# Swapping side chains on an antibody against a Hymenobacter protein

The target is a DUF4168 domain-containing protein from Hymenobacter, possibly just one domain of it: MKAKSYILLAVFALFSTTSVMAGGPGDSPLATRAKTMTQQIAAKTHLNEGQYLKVKQLNLQMLTAVETLKKQRNMDTEAVDKQMAEIQDHYEWDLAAILWPRQMVAYREAKASMTAVNLR

The starting binder is an antibody Fv, with heavy and light variable domains: VH: EVQLVESGGGLVQPGGSLRLSCAASGYTISDYWMNWVRQAPGKGLEWVGDIDPRNNKINYNQNFKDRFTISRDKSKNTAYLQMNSLRAEDTAVYYCARRNRGGGDGDASYYWGQGTLVTVSS VL: DIQMTQSPSSLSASVGDRVTITCRASESVRGLLFNYLNWFQQKPGKAPKLLIYSADTLQSGVPSRFSGSGSGTDFTLTISSLQPEDFATYYCHQSYSTYRAFGQGTKVEIK

Backbone model:
């Protein structure tokens, strides 16, 4: 029996626990997280201004899709894992359409070096 | 300035083999997706397969994966389509095409060669 | 595999007519931002030419009378005022799945 760990999706959450906003007026927590993820990707891949804006938009949509999925109460763990994998596949497919091939290699190398921590 | 030139087409008997070449100039072939597409006389376009430049994985149309092999040679800036166990139904013009995936504009721009004719006939 | 179905298979039209071609994918070809649906034009004896990518984005150098629309599974190519040089065969193409696919084509002929 293989334990499924969709927690490996935490590859984009290098500082995710510090990105949670207090409940005040202003930007949404997802928009703040999307900005942080985009800055981290930009540091690894050297995005131009147009790429940066598109990656930020993509990150916000990915985080929104993940949050929507987490709020579903009528799905079992296996269905959640499948949909989470689909979101990640869609994200990387769209990202590959924004980045040049060499930038995409740098992204995948940075992703591969990440270690999920204390997600149980 | 980007050019793709297919070659290696010709007449071959059923059961035979043929290797097509796609010579690229004006860019480095390993930096972009390369596709093979064919068109039988009077018929539509049929995707044969492609090479992903990021991980060098090759994807095939399931109808061809047992008989056709896609490869490339970086030193010659050339992609290849090896076709084995050829049938009359494989008679077609074969195109190579570069896909401009990436660069901030989504899935954009193809550059196509002019095609090379393969005729499979006894 | 994602199958692509075009309609109609052929049509006859006059110069100046509005022409509409549809394409349906058996599964969604949309990522989070992009629809991976392209339109090609092909004239006899020539290689295909890209007209529209990402469902609705006009390729550079393509006349503005061409437009694309749709999302997910249902897509449309429109030629707002047909010109003599537009008589050709048009193909939709999905580049989303591992196994790319073309539609069967739509031949646009002079009436």
């Amino acid at each position: 029996m293989k334990a499924k760990s969709y927690i490996l999706l935490a590859v984009f959450a290098l500082f995710s626990t510090t990105s949670v906003m207090a409940g005040g007026p202003g930007d949404s927590p997802l928009a703040t997280r999307a900005k942080t993820m985009t800055q981290q990707i930009a540091a690894k891949t050297h995005l131009n201004e147009g790429q940066y804006l598109k990656v930020k938009q993509l990150n916000l949509q990915m985080l929104t899709a993940v949050e929507t999925l987490k709020k579903q109460r009528n799905m079992d763990t296996e269905a959640v894992d499948k949909q989470m994998a689909e979101i990640q596949d869609h994200y990387e497919w769209d990202l590959a359409a924004i980045l040049w091939p060499r930038q995409m290699v740098a992204y995948r190398e940075a992703k591969a070096s990440m270690t999920a921590v204390n997600l149980r | 300035e980007v050019q793709l030139v297919e070659s290696g087409g010709g007449l071959v008997q059923p059961g035979g083999s043929l290797r097509l070449s796609c010579a690229a100039s004006g860019y480095t072939i390993s930096d972009y997706w390369m596709n093979w597409v064919r068109q039988a006389p009077g018929k539509g376009l049929e995707w044969v397969g492609d090479i992903d430049p990021r991980n060098n994985k090759i994807n095939y149309n399931q109808n061809f994966k047992d008989r056709f092999t896609i490869s490339r040679d970086k030193s010659k800036n050339t992609a290849y389509l090896q076709m084995n166990s050829l049938r009359a139904e494989d008679t077609a013009v074969y195109y190579c095409a570069r896909r401009n995936r990436g660069g901030g504009d989504g899935d954009a721009s193809y550059y196509w060669g002019q095609g090379t004719l393969v005729t499979v006939s006894s | 595999d994602i199958q692509m179905t075009q309609s109609p298979s052929s049509l006859s039209a006059s110069v100046g007519d509005r022409v509409t071609i549809t394409c349906r994918a058996s599964e969604s070809v949309r990522g989070l931002l992009f629809n991976y649906l392209n339109w090609f034009q092909q004239k006899p004896g020539k290689a295909p030419k890209l007209l529209i990518y990402s469902a609705d984005t006009l390729q550079s150098g393509v006349p503005s009378r061409f437009s694309g629309s749709g999302s997910g599974t249902d897509f449309t190519l429109t030629i707002s005022s047909l010109q003599p040089e537009d008589f050709a065969t048009y193909y939709c193409h999905q580049s989303y799945s591992t196994y790319r696919a073309f539609g069967q084509g739509t031949k646009v002929e002079i009436k």

The site is mostly helical, taking in target Lys54 to Met62 and His90 to Ile98, plus the loop at Leu99 and Trp100. Light CDR1 lies against both helical stretches, and heavy CDR3 runs past target Ala97 and Ile98. Numbering is sequential along each chain, not by an antibody scheme.

Every structure, gain, loss and tie here is computed rather than measured. Each step is compared with the parent sequence, the best design up to that point.

## Step 1: heavy Asp31 and Arg101

Glycine replaces heavy Asp31, which grazes target Pro101. Glutamate replaces heavy Arg101, which packs against target Trp93 and Ala96 and hydrogen-bonds to the Trp93 backbone.

Scoring the pair predicts poorer binding, and the parent stays. No reliable pose emerges. Glutamate cannot donate arginine's hydrogen bond, which may matter, but either swap could be responsible.

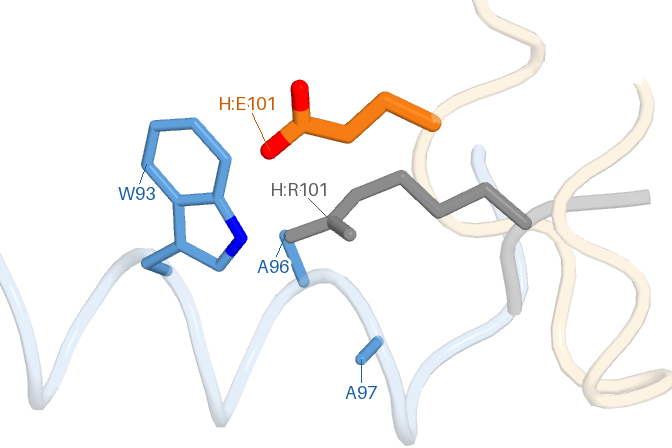
Glutamate (orange) in place of heavy Arg101 (gray), with target Trp93, Ala96 and Ala97 in blue. Throughout, dashed lines are the polar contacts of just the one model drawn; the text follows the consensus of the predictions, so the two can differ.

## Step 2: heavy Asp107 and light Gly31

Glutamate replaces heavy Asp107, which brushes target Ala97, and alanine replaces light Gly31, which skims target His90 and Asp94.

Carrying both, the binder improves in predicted binding and becomes the parent sequence. Glu107 makes no lasting contact, while Ala31 packs against His90. The added methyl may fill a small gap, though neither swap is tested alone.

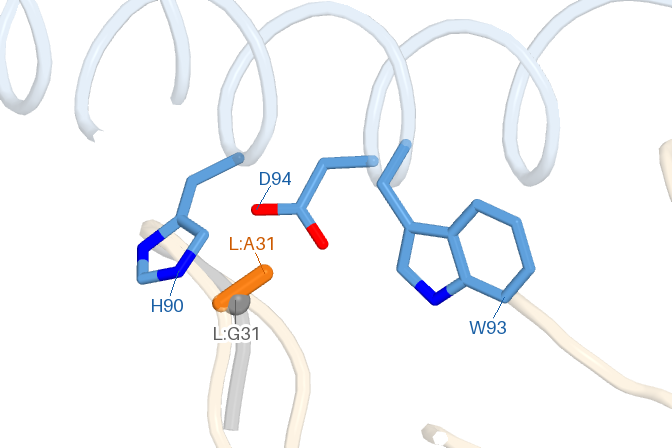
Alanine in place of light Gly31, with target His90, Trp93 and Asp94.

## Step 3: heavy Arg101

Phenylalanine goes in place of heavy Arg101, which now rests against target Trp93 and Ala97 and still bonds to the Trp93 backbone.

This variant is predicted to bind less avidly than the parent and is dropped. The ring keeps only the Ala97 contact, so it probably lacks arginine's flexible reach as well as its hydrogen-bonding tip.

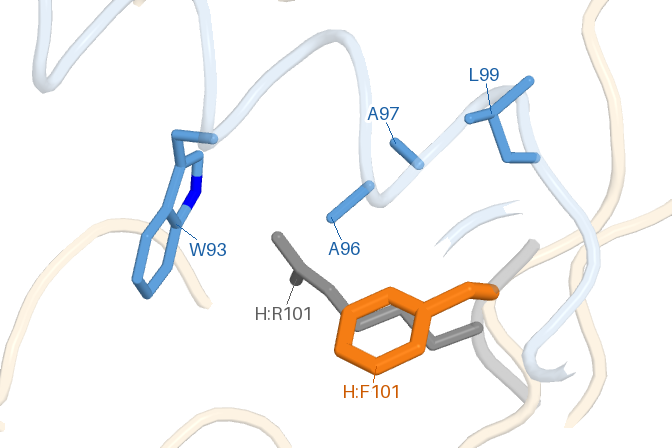
Phenylalanine in place of heavy Arg101, with target Trp93, Ala96, Ala97 and Leu99.

## Step 4: light Leu32

Glutamine replaces light Leu32, which nestles among target Leu58, Met62, His90 and Tyr91 while its backbone bonds to Asp94.

Under this swap, predicted affinity falls steeply, so leucine stays. The complex has no convincing pose. A polar amide presumably suits this largely hydrophobic pocket poorly.

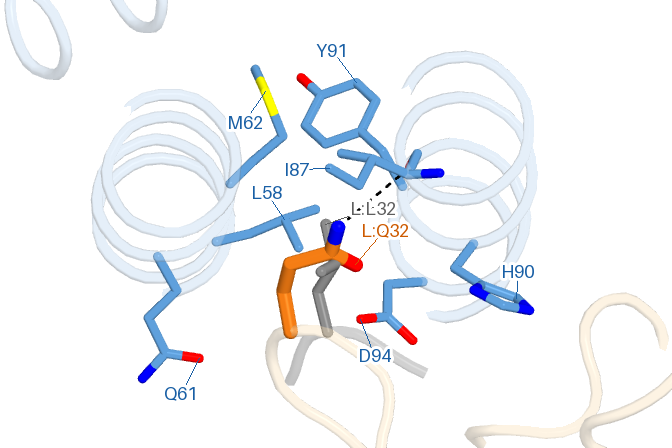
Glutamine in place of light Leu32, with target Leu58, Met62, His90, Tyr91 and Asp94.

## Step 5: light Leu33 and Phe34

Phenylalanine replaces light Leu33, which packs against target Gln57 and Leu58 and bonds through its backbone to Asp94. Glutamine replaces light Phe34, which covers target Asp94, Ala97 and Ile98.

Scoring predicts much poorer binding, and neither swap is kept. With no dependable pose, crowding at 33 and lost hydrophobic contact at 34 are both plausible.

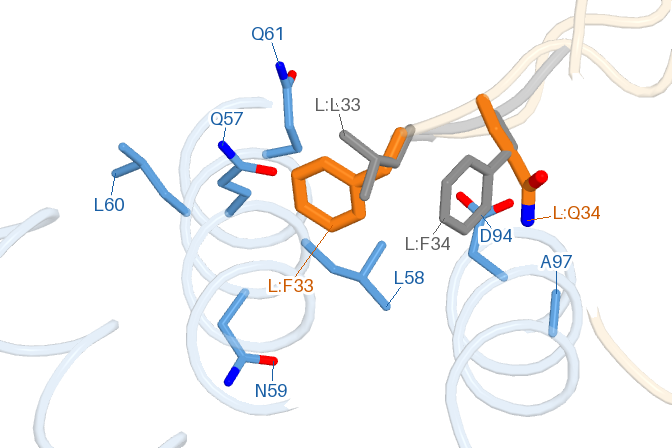
Phenylalanine in place of light Leu33 and glutamine in place of light Phe34, laid onto the parent's pose near target Gln57, Leu58, Asp94 and Ala97.

## Step 6: light Leu33

Tyrosine goes in place of light Leu33, the neighbor of target Gln57 and Leu58.

Carrying it, the binder is predicted to bind less well, and the parent stands. Tyrosine retains the Asp94 backbone bond and Gln57 packing and adds a hydrogen bond to Gln57, but loses Leu58. That hydrophobic fit seems worth more than the new bond.

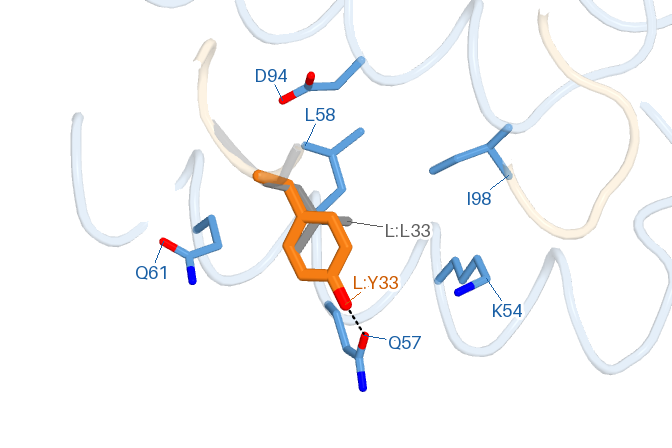
Tyrosine in place of light Leu33, with target Gln57, Leu58 and Asp94.

## Step 7: heavy Arg54

Tyrosine replaces heavy Arg54, whose positive charge sits near that of target Arg108.

The variant is expected to bind more avidly and becomes the parent. Tyr54 packs against target Ala96, Trp100, Pro101 and Met104 and hydrogen-bonds to the backbones of Ala96 and Leu99. Trading repulsion for a well-seated ring probably explains the gain.

Nearby contacts shift too. Heavy Tyr32 and Arg101 pick up packing on target Trp100, Arg101 lets go of Trp93, and heavy Gly104 loses its backbone bond to Ile98.

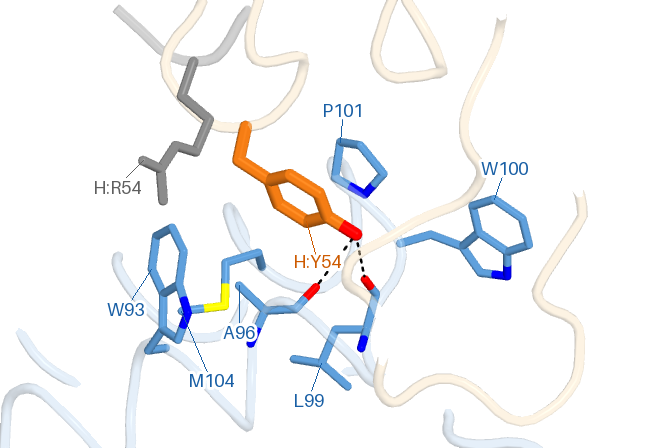
Tyrosine in place of heavy Arg54, with target Ala96, Leu99, Trp100, Pro101 and Met104.

## Step 8: light Arg30

Serine replaces light Arg30, which only grazes target His90.

Under this swap, predicted affinity hardly moves, and the parent is retained. Serine grazes His90 too, suggesting the long, charged side chain adds little.

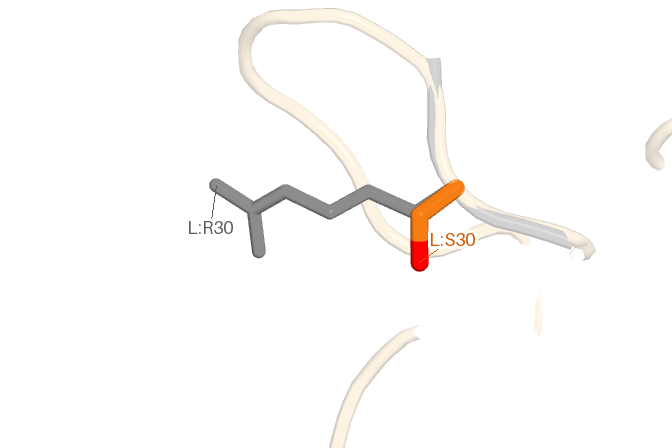
Serine in place of light Arg30, with no target residue near enough to draw.

## Step 9: heavy Tyr54 and Arg101

Glycine replaces heavy Tyr54, the ring against target Ala96, Trp100, Pro101 and Met104. Proline replaces heavy Arg101, which now lies along target Ala97, Ile98 and Trp100 and bonds to the Ile98 backbone.

Scoring the pair predicts poorer binding, so both are discarded. Gly54 makes just a backbone bond to target Arg108, and the proline merely brushes Ala97. Lost packing at either position could account for the decline.

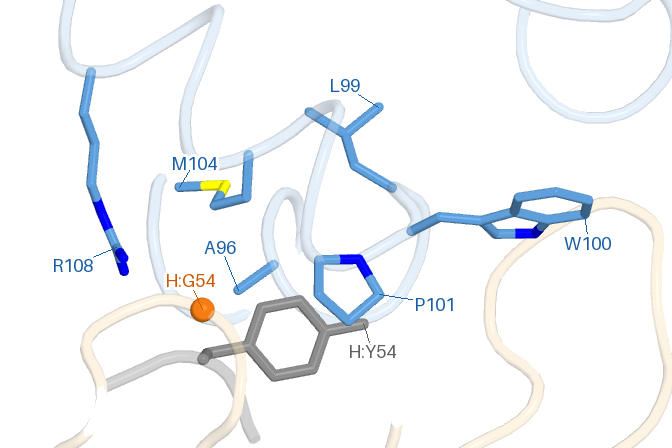
Glycine in place of heavy Tyr54, with target Ala96, Trp100, Pro101, Met104 and Arg108.

## Step 10: heavy Gly102 and light Ser95

Phenylalanine replaces heavy Gly102 and tyrosine replaces light Ser95. The old residues lightly touch target Ala97 and Trp93, respectively.

Carrying both, the binder improves in modelled binding and becomes the parent. Phe102 packs against Ala97 and forms a backbone-to-backbone bond with it, while Tyr95 only skims Trp93. Heavy Asp31 also gains packing on target Trp100, and heavy Gly104 a backbone bond to Asn48. The contacts hint at better seating of heavy CDR3, but cannot divide the credit.

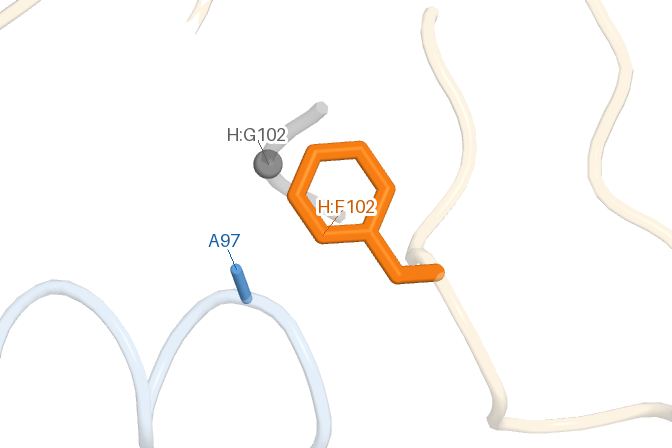
Phenylalanine in place of heavy Gly102 beside target Ala97, with the old binder laid onto the new pose.

## Step 11: heavy Arg101 and Tyr110

Phenylalanine replaces heavy Arg101, now against target Ala97 and Trp100. Histidine replaces heavy Tyr110, which has no stable target contact.

The variant is predicted to bind less avidly and is set aside. Phe101 packs against target Leu99 and Trp100, and His110 makes no lasting contact. Heavy Asp31 loses Trp100, Tyr54 its Leu99 packing, and Gly104 its Asn48 bond. Either swap may have unsettled the heavy loops.

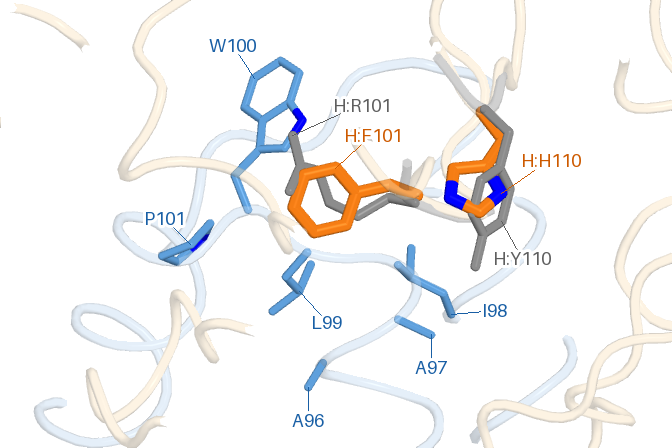
Phenylalanine in place of heavy Arg101 and histidine in place of heavy Tyr110, with target Ala97, Leu99 and Trp100.

## Step 12: heavy Arg101 and light Arg30

Phenylalanine again replaces heavy Arg101 beside target Ala97 and Trp100. Serine replaces light Arg30, which brushes target Gln61 and His90.

Under these swaps, predicted affinity drops sharply, and the parent stays. Phe101 scarcely reaches Ala97, Ser30 grazes His90, and heavy Tyr54 stops packing against target Leu99. Steps 3 and 8 make phenylalanine the likelier cause.

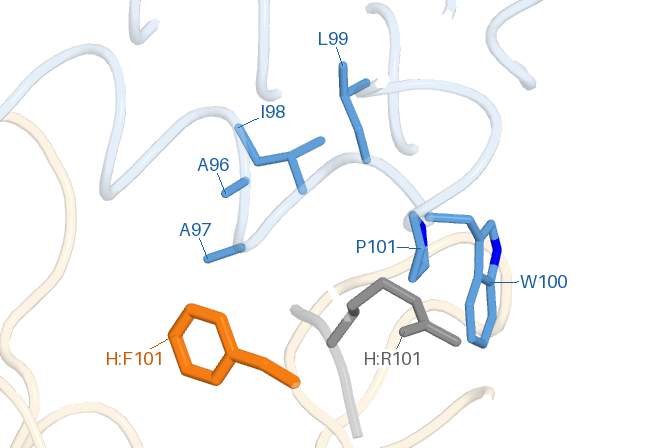
Phenylalanine in place of heavy Arg101, with target Ala97, Leu99 and Trp100.

## Step 13: light Arg30

Serine alone goes in place of light Arg30, at the fringe of target Gln61 and His90.

Scoring predicts essentially unchanged binding, and the swap is not adopted. Only the faint His90 contact remains. This points to Phe101, alone or combined with serine, as the source of step 12's loss.

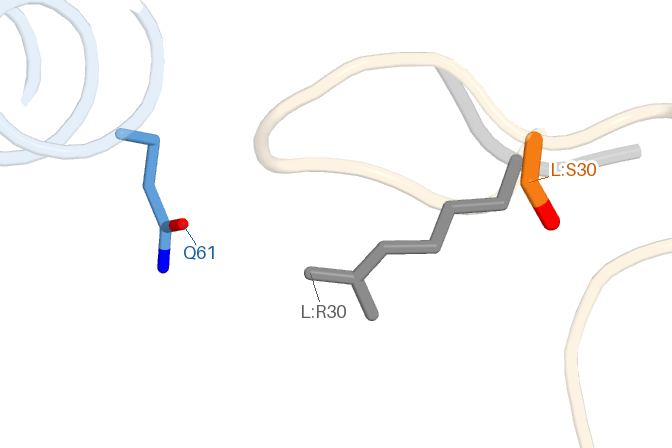
Serine in place of light Arg30, with target Gln61.

## Step 14: heavy Arg101 and Gly104

Phenylalanine replaces heavy Arg101, which contacts target Ala97 and Trp100. Aspartate replaces heavy Gly104, whose backbone bonds to target Asn48.

Carrying both, the binder is impaired in predicted binding, and the parent holds. Phe101 moves to target Pro101, Asp104 trades the Asn48 bond for Trp100 packing, and heavy Asp31 loses Trp100. The loop seems to shift, though aspartate's share in the loss is unclear.

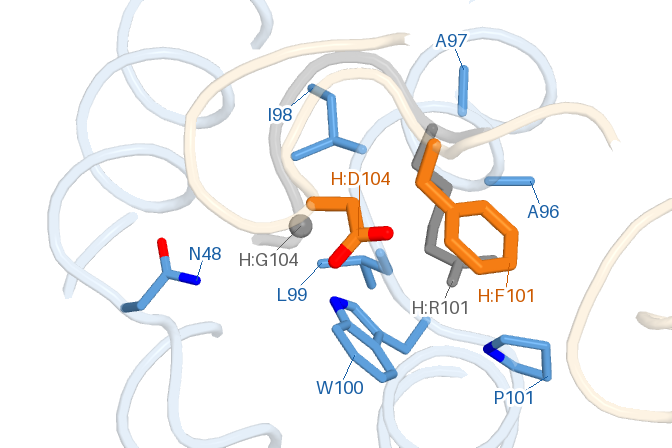
Phenylalanine in place of heavy Arg101 and aspartate in place of heavy Gly104, with target Asn48, Ala97, Trp100 and Pro101.

## Step 15: light Leu33

Glutamate replaces light Leu33, which packs against target Gln57 and Leu58 and bonds through its backbone to Asp94.

The variant is expected to bind far less avidly, so leucine stays. No trustworthy pose is found. A negative charge probably fits badly against Leu58 and close to the acidic Asp94.

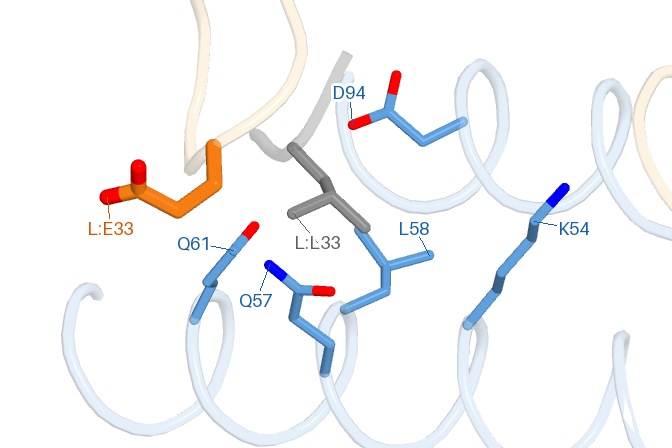
Glutamate in place of light Leu33, with target Gln57, Leu58 and Asp94.

## What this target wants

The best design comes from step 10: VH: EVQLVESGGGLVQPGGSLRLSCAASGYTISDYWMNWVRQAPGKGLEWVGDIDPYNNKINYNQNFKDRFTISRDKSKNTAYLQMNSLRAEDTAVYYCARRNRFGGDGEASYYWGQGTLVTVSS VL: DIQMTQSPSSLSASVGDRVTITCRASESVRALLFNYLNWFQQKPGKAPKLLIYSADTLQSGVPSRFSGSGSGTDFTLTISSLQPEDFATYYCHQYYSTYRAFGQGTKVEIK

It carries heavy Tyr54, Phe102 and Glu107, and light Ala31 and Tyr95. It is predicted to bind far better than the start, with a confidently modelled interface.

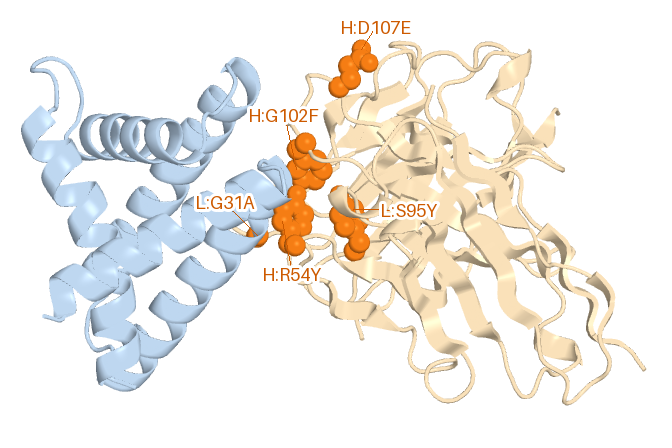
The final complex, with the target pale blue, the binder pale orange and side chains that differ from the start as orange spheres.

On the light chain, the predictions favor leucines at 32 and 33, covering the hydrophobic patch around target Leu58 while their backbones bond to Asp94. Phe34, Tyr36 and Tyr96 add aromatic contacts along target His90 to Ile98, though none is tested alone. Position 30 accepts arginine or serine about equally.

On the heavy chain, they favor tyrosine at 54, packing beside target Trp100 and bonding to the nearby backbone, and a long, flexible arginine at 101 against Ala97 and Trp100. Heavy Phe102 and light Ala31 add packing, but each arrives with a partner swap, so their individual value is uncertain.

The predictions argue against glutamine at light 32, tyrosine or glutamate at light 33, a positive charge facing target Arg108, and phenylalanine at heavy 101, which fares worse in every combination tried.